# Fitting a nanobody to a helical surface of Cas2

A protein surface that mixes charged and nonpolar groups asks two things of a binder: it must cover the hydrophobic patches, and it must leave nearby charges paired or open to water. The helical site considered here, on the CRISPR-associated endoribonuclease Cas2 from a Thermoprotei archaeon, posed this problem. Every structure and binding outcome below was computed, and none was measured.

Target sequence: MHLEVWAIQLQAIPGGVRVRIVVVYDIPVEHEDYRRRLREYLKNFGGKFLQLSVYEVEVSKRELDELIRGVEAIVRGCEGKVKVLFPCRSCYEKIRQVGVRLRELGAEESP

Starting nanobody: QVQLQESGGGLVQPGGSLRLSCAASGTGANLKLAGWYRQAPGKERELVASIFRDGYAIYAESVEGRFTISRDNVKNTLYLQMNSLKPEDTAMYYCRDKKSNSWGQGTQVTVSS

This is the structural model for those sequences.
Amino acid sequence: MHLEVWAIQLQAIPGGVRVRIVVVYDIPVEHEDYRRRLREYLKNFGGKFLQLSVYEVEVSKRELDELIRGVEAIVRGCEGKVKVLFPCRSCYEKIRQVGVRLRELGAEESP
Amino acid sequence: QVQLQESGGGLVQPGGSLRLSCAASGTGANLKLAGWYRQAPGKERELVASIFRDGYAIYAESVEGRFTISRDNVKNTLYLQMNSLKPEDTAMYYCRDKKSNSWGQGTQVTVSS
Repeated sequence: MHLEVWAIQLQAIPGGVRVRIVVVYDIPVEHEDYRRRLREYLKNFGGKFLQLSVYEVEVSKRELDELIRGVEAIVRGCEGKVKVLFPCRSCYEKIRQVGVRLRELGAEESP
Repeated sequence: QVQLQESGGGLVQPGGSLRLSCAASGTGANLKLAGWYRQAPGKERELVASIFRDGYAIYAESVEGRFTISRDNVKNTLYLQMNSLKPEDTAMYYCRDKKSNSWGQGTQVTVSS
């Protein structure tokens, strides 16, 4: 009871506590429609393309629960596999680009 | 501005059926990525069903096989057909247009004998 009320009050605060995650998916090639739906879903949470099959998303705690449930529902339809990584802020800032970006080669279809 | 209005809620016995409607109006209303959510007393609002631009639908595990989300693009209306209703489906049901992040006012569904 008290914890639920406390969480509700936190949700009313603009810009509340946010979590940055990295979503890595492996969906069989025959299920391109599911890959497209997953990318669309992540983008509606403000997801940004990191590289092929990898998106970063910054969400609140409430949005995170919704995102995870929706991802589960999508991949249930195609037996896809998804990993959600929770890098610490400093760890995330250490990410380095090695090699040529697929976006620069024209392979990127979404932001 | 997108405005959403739900209707079709009510009191129904276990095993019964209801069909919810969500009429969308205003600039940019198209419900291409939209969903139904519900909130029972004392619980968090949860996703019930969502529909994608290509018409594919996803469902919460608790309602899969019993509920069907659909969209009428001509009428700009989102539907939720609810069959085999159970007491645990009792909640306020909301529709949401994800593009505009707009919510309706909700329609009450009560399942009791």

Each candidate was made from, and compared with, the parent sequence, meaning the best design up to that point. Numbering is sequential along each chain and follows no antibody scheme. Residues belong to the nanobody unless assigned to the target.

## 1. R53K

R53, in CDR2, lay against target E40 and formed a salt bridge with it. Variant R53K was predicted to bind about as well as the parent sequence, which was retained. K53 made no lasting contact, suggesting that the salt bridge had contributed little.

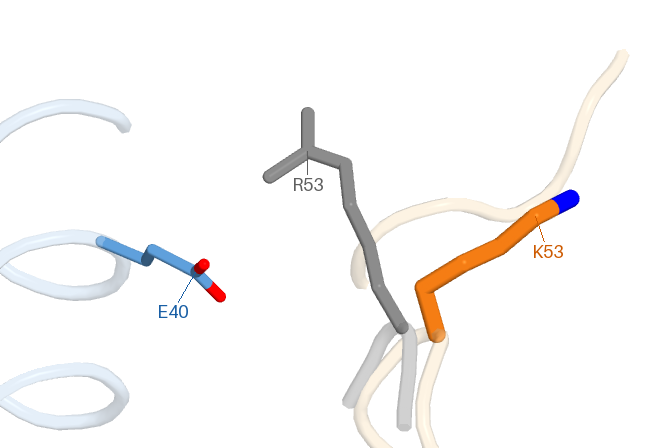
R53K beside target E40, with the old side chain in gray, the new one in orange and the target in blue. In every panel, a dashed line is a polar contact in that particular model; the description keeps to bonds found in a majority of the models.

## 2. R53S and Y56E

These mutations replaced R53, the partner of target E40, and Y56, which rested on target Y34 and R37. The variant showed far poorer predicted binding and was set aside. It had no reliably modelled binding geometry, and the effects of the two mutations could not be separated.

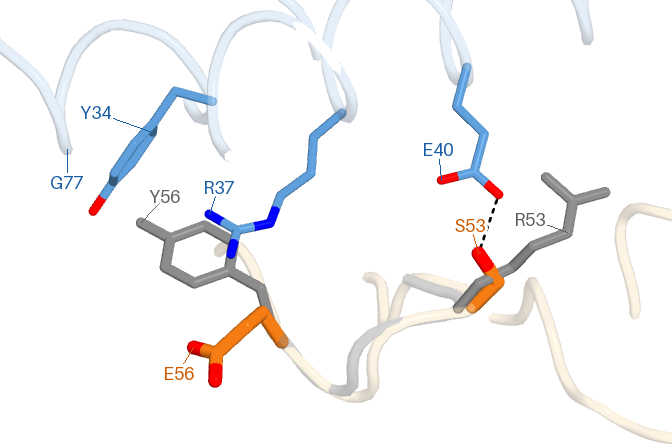
R53S and Y56E with target Y34, R37 and E40.

## 3. I58Q

I58, in CDR2, covered target G70, A73 and I74. Taken on its own, I58Q appeared to strongly disfavor binding in the model and was dropped. No dependable complex emerged, plausibly because this nonpolar patch offered a polar amide little in exchange for the water it would shed.

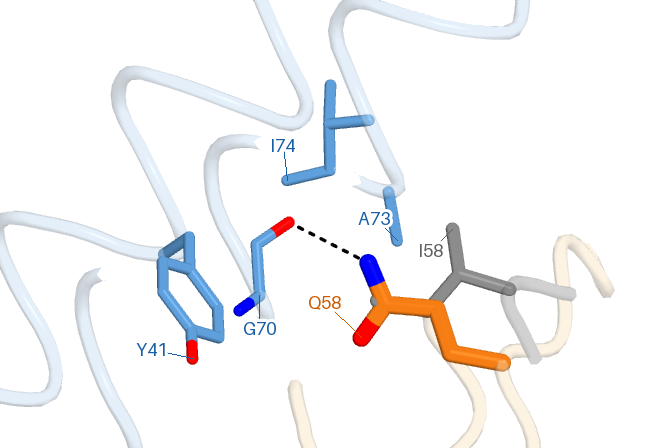
I58Q with target Y41, G70, A73 and I74.

## 4. F52L and Y56E

Two CDR2 rings were replaced: F52, which touched target R37, Y41 and I74, and Y56, which touched target Y34 and R37. The predicted outcome for engagement of the target was a large loss, so the parent sequence stood. The nanobody's placement became uncertain, and this candidate alone could not show which mutation was responsible.

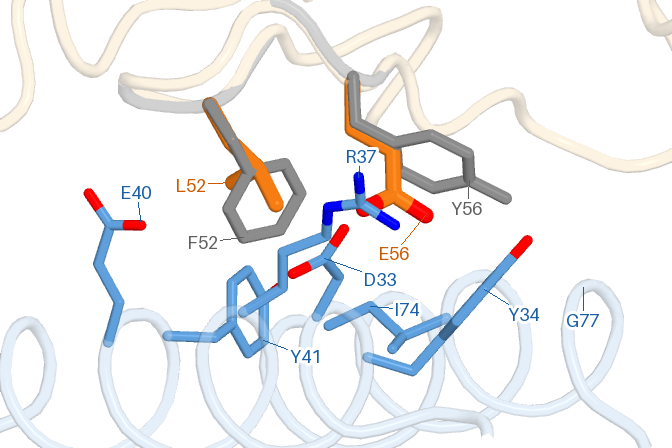
F52L and Y56E laid onto the parent pose, near target Y34, R37, Y41 and I74.

## 5. D54H

D54, in CDR2, formed salt bridges with target R36 and R37, although it also lay near the like charge of target D33. Variant D54H behaved as a severely compromised binder in the prediction and was discarded. No clear binding mode remained, probably because a mostly neutral histidine could not replace a carboxylate beside the arginines.

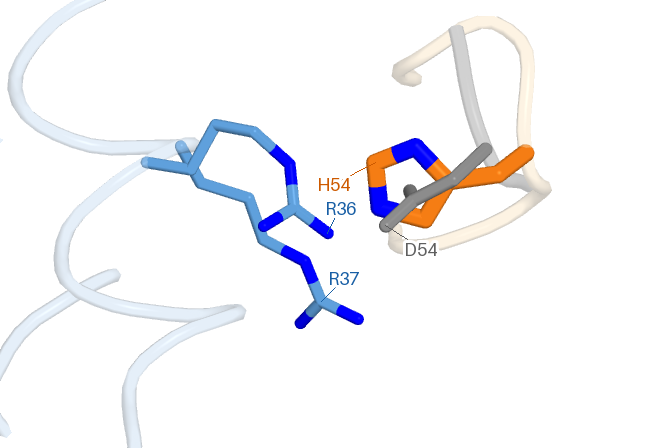
D54H with target R36 and R37.

## 6. Y56I

Here only Y56, the ring against target Y34 and R37, was changed. The Y56I variant showed much poorer computed binding and was not kept. Its contacts could not be assigned, but a β-branched side chain may have fitted badly where a flat ring had lain.

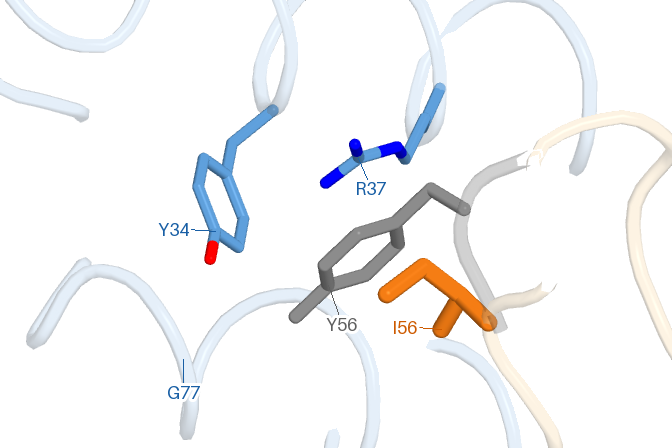
Y56I with target Y34, R37 and G77.

## 7. D54W and Y56N

D54 had paired with target R36 and R37, while Y56 met target Y34 and R37. Taken together, D54W and Y56N appeared to weigh heavily against predicted binding, and both were dropped. The model gave no trustworthy arrangement, consistent with the loss of both the charge and the ring around target R37.

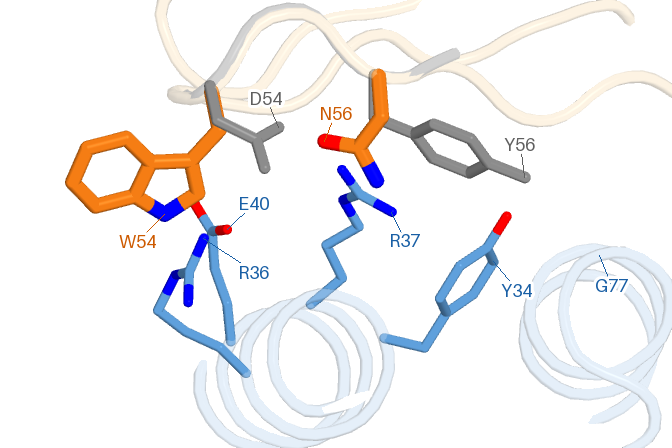
D54W and Y56N laid onto the parent pose, near target Y34, R36 and R37.

## 8. K32N

K32, in CDR1, had no persistent contact with the target. The predicted outcome of K32N was an improvement, and this candidate became the parent sequence.

N32 only grazed target E40 and N44, but contacts shifted elsewhere. L33 gained packing against target Y41, and R96 and K98 formed salt bridges with target E63. Meanwhile R53 lost its salt bridge to target E40, I58 its packing against target I74, and Y59 its backbone hydrogen bond to target R76. Any benefit was therefore probably indirect.

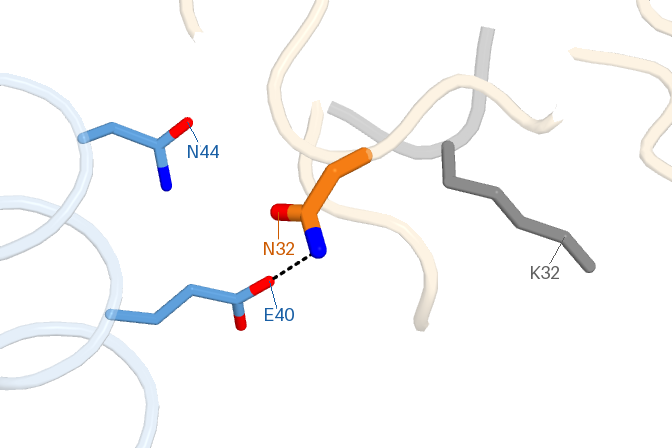
K32N with target E40 and N44.

## 9. F52P

F52 now lay against target R37, E40, Y41 and I74. Variant F52P was modelled as a badly compromised binder and was rejected. It could not be placed with confidence. Proline offers less packing surface and lacks a backbone NH, so it may have disturbed both the contact and the shape of CDR2.

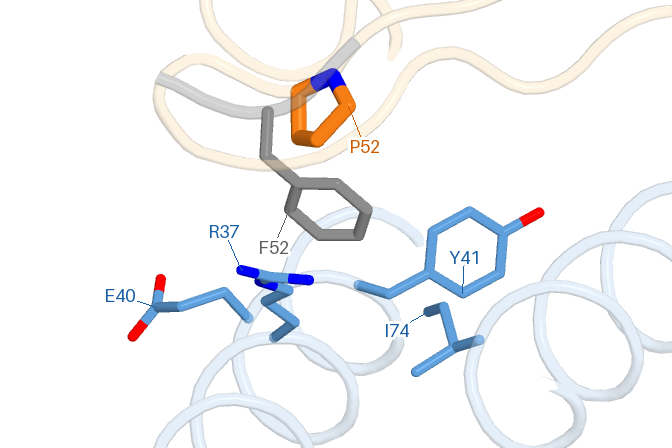
F52P with target R37, E40, Y41 and I74.

## 10. Y56H

Y56 still rested on target Y34 and R37. The Y56H variant showed poorer predicted binding, so tyrosine stayed. H56 touched the same residues, leaving the loss unexplained by contacts alone, although its smaller, more polar ring may have packed less favorably.

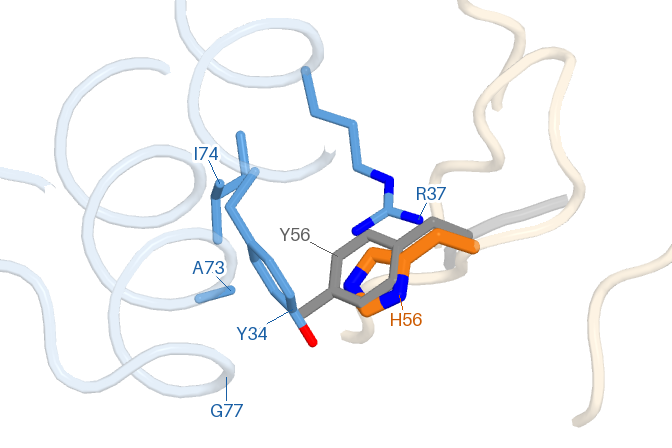
Y56H with target Y34, R37, A73 and I74.

## 11. K98I

K98, in CDR3, lay along target N44 and F45 and formed a salt bridge with target E63. Taken on its own, K98I appeared binding-neutral in the model and was not carried forward. I98 preserved the packing, and I58 regained target I74. The salt bridge was apparently dispensable, or else offset by nonpolar contact.

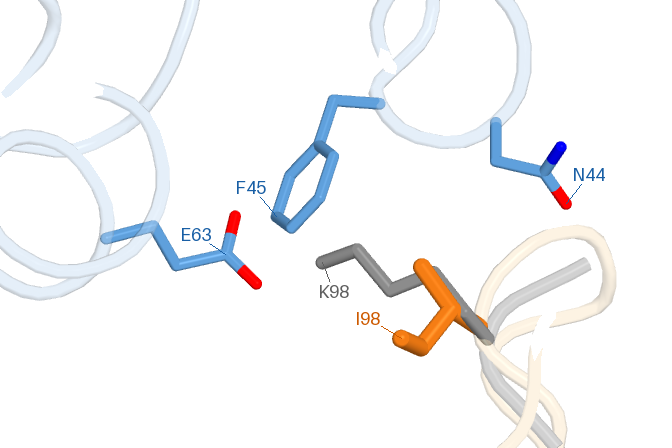
K98I with target N44, F45 and E63.

## 12. F52L

This mutation replaced only F52, the ring touching target R37, E40, Y41 and I74. The computed outcome for engagement of the target was an improvement, and F52L joined K32N in the parent sequence.

L52 kept all of those partners except target I74, which Y56 now reached, and L33 gained a backbone hydrogen bond to target N44. The smaller hydrophobic side chain may have let its neighbors settle closer. The result also pointed to Y56E as the liability in candidate 4, although the parent sequences differed.

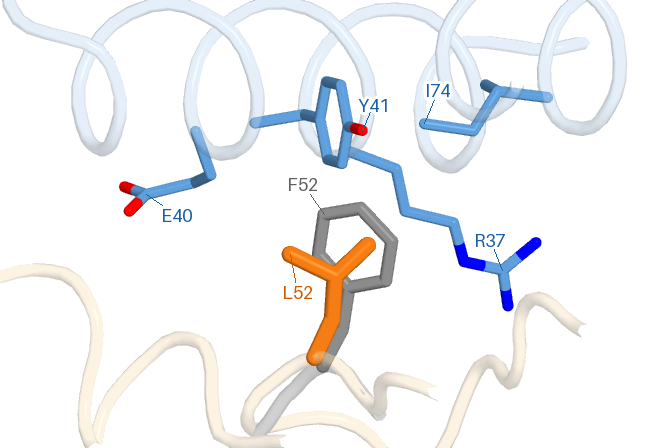
F52L with target R37, E40, Y41 and I74, the old binder laid onto the new pose.

## 13. D54E

D54 now formed a salt bridge with target R37. Variant D54E behaved as a compromised binder in the prediction, and aspartate was retained. E54 paired with target R36 and R37 and packed against the latter, but N32 lost a hydrogen bond to target N44, and Y56 lost contact with target Y34. The extra methylene probably displaced other parts of the interface, outweighing the added salt bridge.

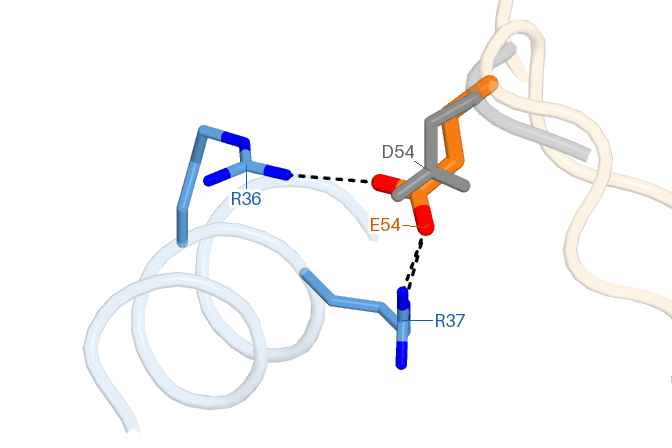
D54E with target R36 and R37.

## 14. L52W and D54Q

L52 sat among target R37, E40 and Y41, and D54 paired with the same arginine. The L52W/D54Q variant showed far poorer modelled binding and was set aside. No credible complex was obtained. Excess bulk, loss of charge or both could have been responsible.

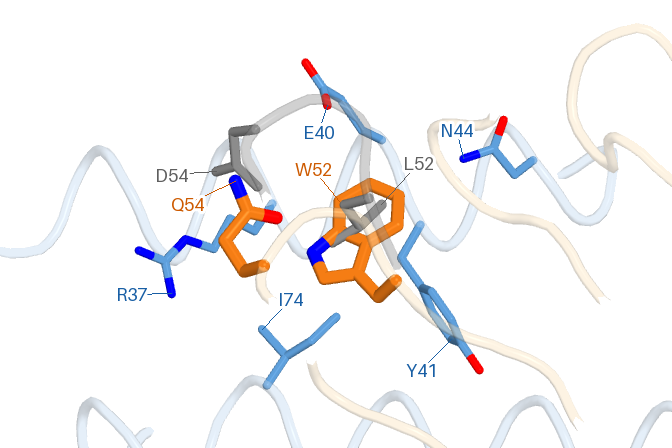
L52W and D54Q with target R37, E40 and Y41.

## 15. Y56A

Y56 contacted target Y34, R37 and I74 and hydrogen-bonded to the backbone of target A73. By itself, Y56A appeared to disfavor predicted binding and was not adopted. A56 reached only target R37, suggesting that a methyl group was too small to span this surface.

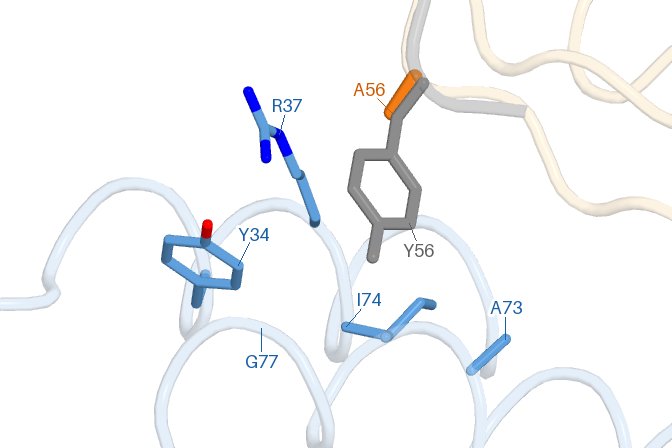
Y56A with target Y34, R37, A73 and I74.

## 16. Y56F and K98Y

Y56 touched target Y34, R37 and I74 and bonded to the backbone of target A73. K98 met target N44 and F45 and paired with target E63. The predicted outcome of Y56F with K98Y was an improvement, and both entered the parent sequence.

F56 packed against target R37, A73 and I74. Y98 lay against target N44, F45 and E66 and hydrogen-bonded to that glutamate. Elsewhere, N32 lost its hydrogen bond to target N44, Y37 its packing against target E66, and I58 its contact with target A73. The new rings presumably more than compensated, but neither mutation was tested alone.

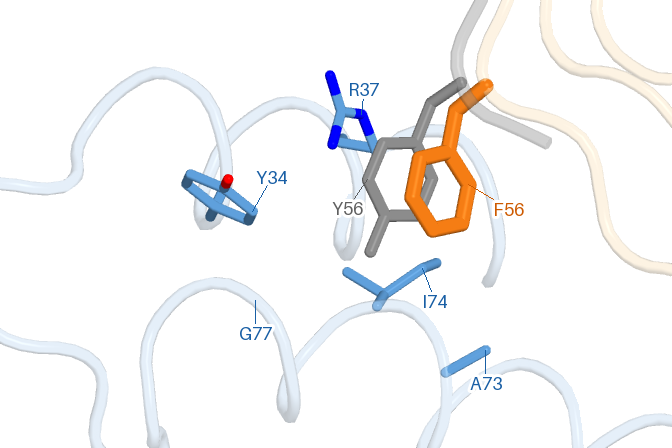
Y56F with target Y34, R37, A73 and I74.

## 17. N32K

N32 by now only brushed target N44, and this mutation restored the starting lysine. Variant N32K was predicted to be equivalent to the parent sequence, so asparagine remained. K32 made only marginal contact with target E40 and N44. The earlier advantage of asparagine apparently depended on the surrounding sequence.

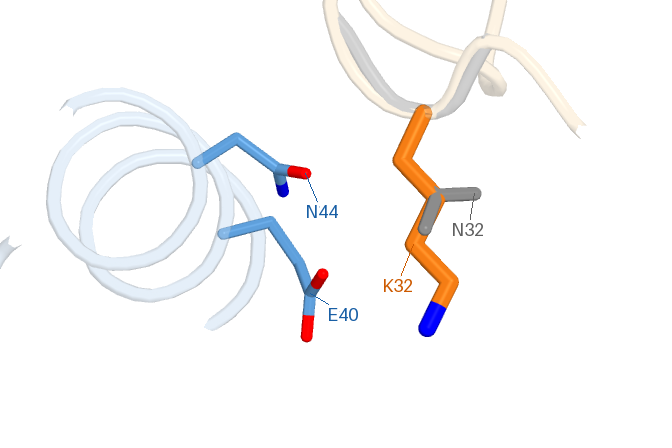
N32K with target E40 and N44.

## 18. F56E and Y98L

F56 covered target R37, A73 and I74, while Y98 engaged target N44, F45 and E66. The F56E/Y98L variant showed much poorer predicted binding and was rejected. Its position on the target was unresolved. A carboxylate beside nonpolar residues and the loss of tyrosine's hydrogen bond were both plausible costs.

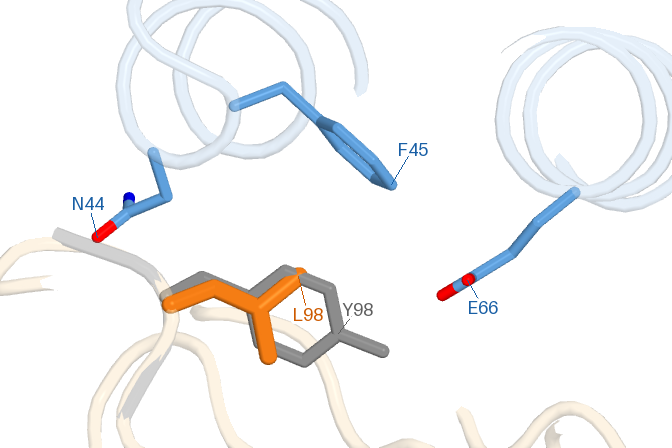
Y98L laid onto the parent pose, near target N44, F45 and E66.

## What the target asked of a binder

Candidate 16, carrying K32N, F52L, Y56F and K98Y, was the best design overall. Its predicted binding was far better than that of the starting nanobody, and its interface was modelled with confidence.

Final nanobody: QVQLQESGGGLVQPGGSLRLSCAASGTGANLNLAGWYRQAPGKERELVASILRDGFAIYAESVEGRFTISRDNVKNTLYLQMNSLKPEDTAMYYCRDYKSNSWGQGTQVTVSS

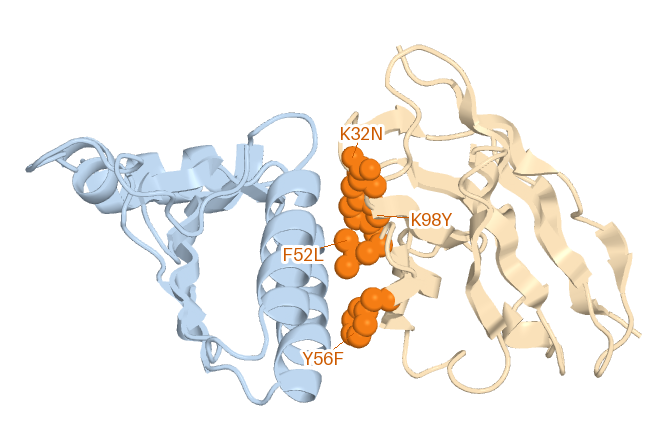
The final complex, with the target in pale blue, the nanobody in pale orange and the side chains that differ from the start as orange spheres.

The predictions favored a hydrophobic CDR2 face with a precisely placed negative charge. Leucine was preferred to phenylalanine at position 52, against target R37, E40 and Y41. Position 54 favored aspartate for the salt bridge to target R37, and even glutamate fell short. Phenylalanine or tyrosine suited position 56, between target R37 and I74, and isoleucine suited position 58, against target Y41 and G70.

Around this face, L33 covered target Y41, N44 and F45, R96 paired with target E63, and Y98 combined packing with a hydrogen bond to target E66. The framework also took part, with Y37 and L47 meeting target E66 and R45 making a backbone hydrogen bond to target R62. Of these surrounding positions only 98 was varied, and it did not need a positive charge.

The predictions argued against proline at 52, removal of the charge at 54, glutamine at 58, and alanine, isoleucine or histidine at 56. Every candidate with glutamate at 56 also fared badly, though always alongside another mutation. Overall, they favored side chains that fitted this surface closely over those that merely added salt bridges.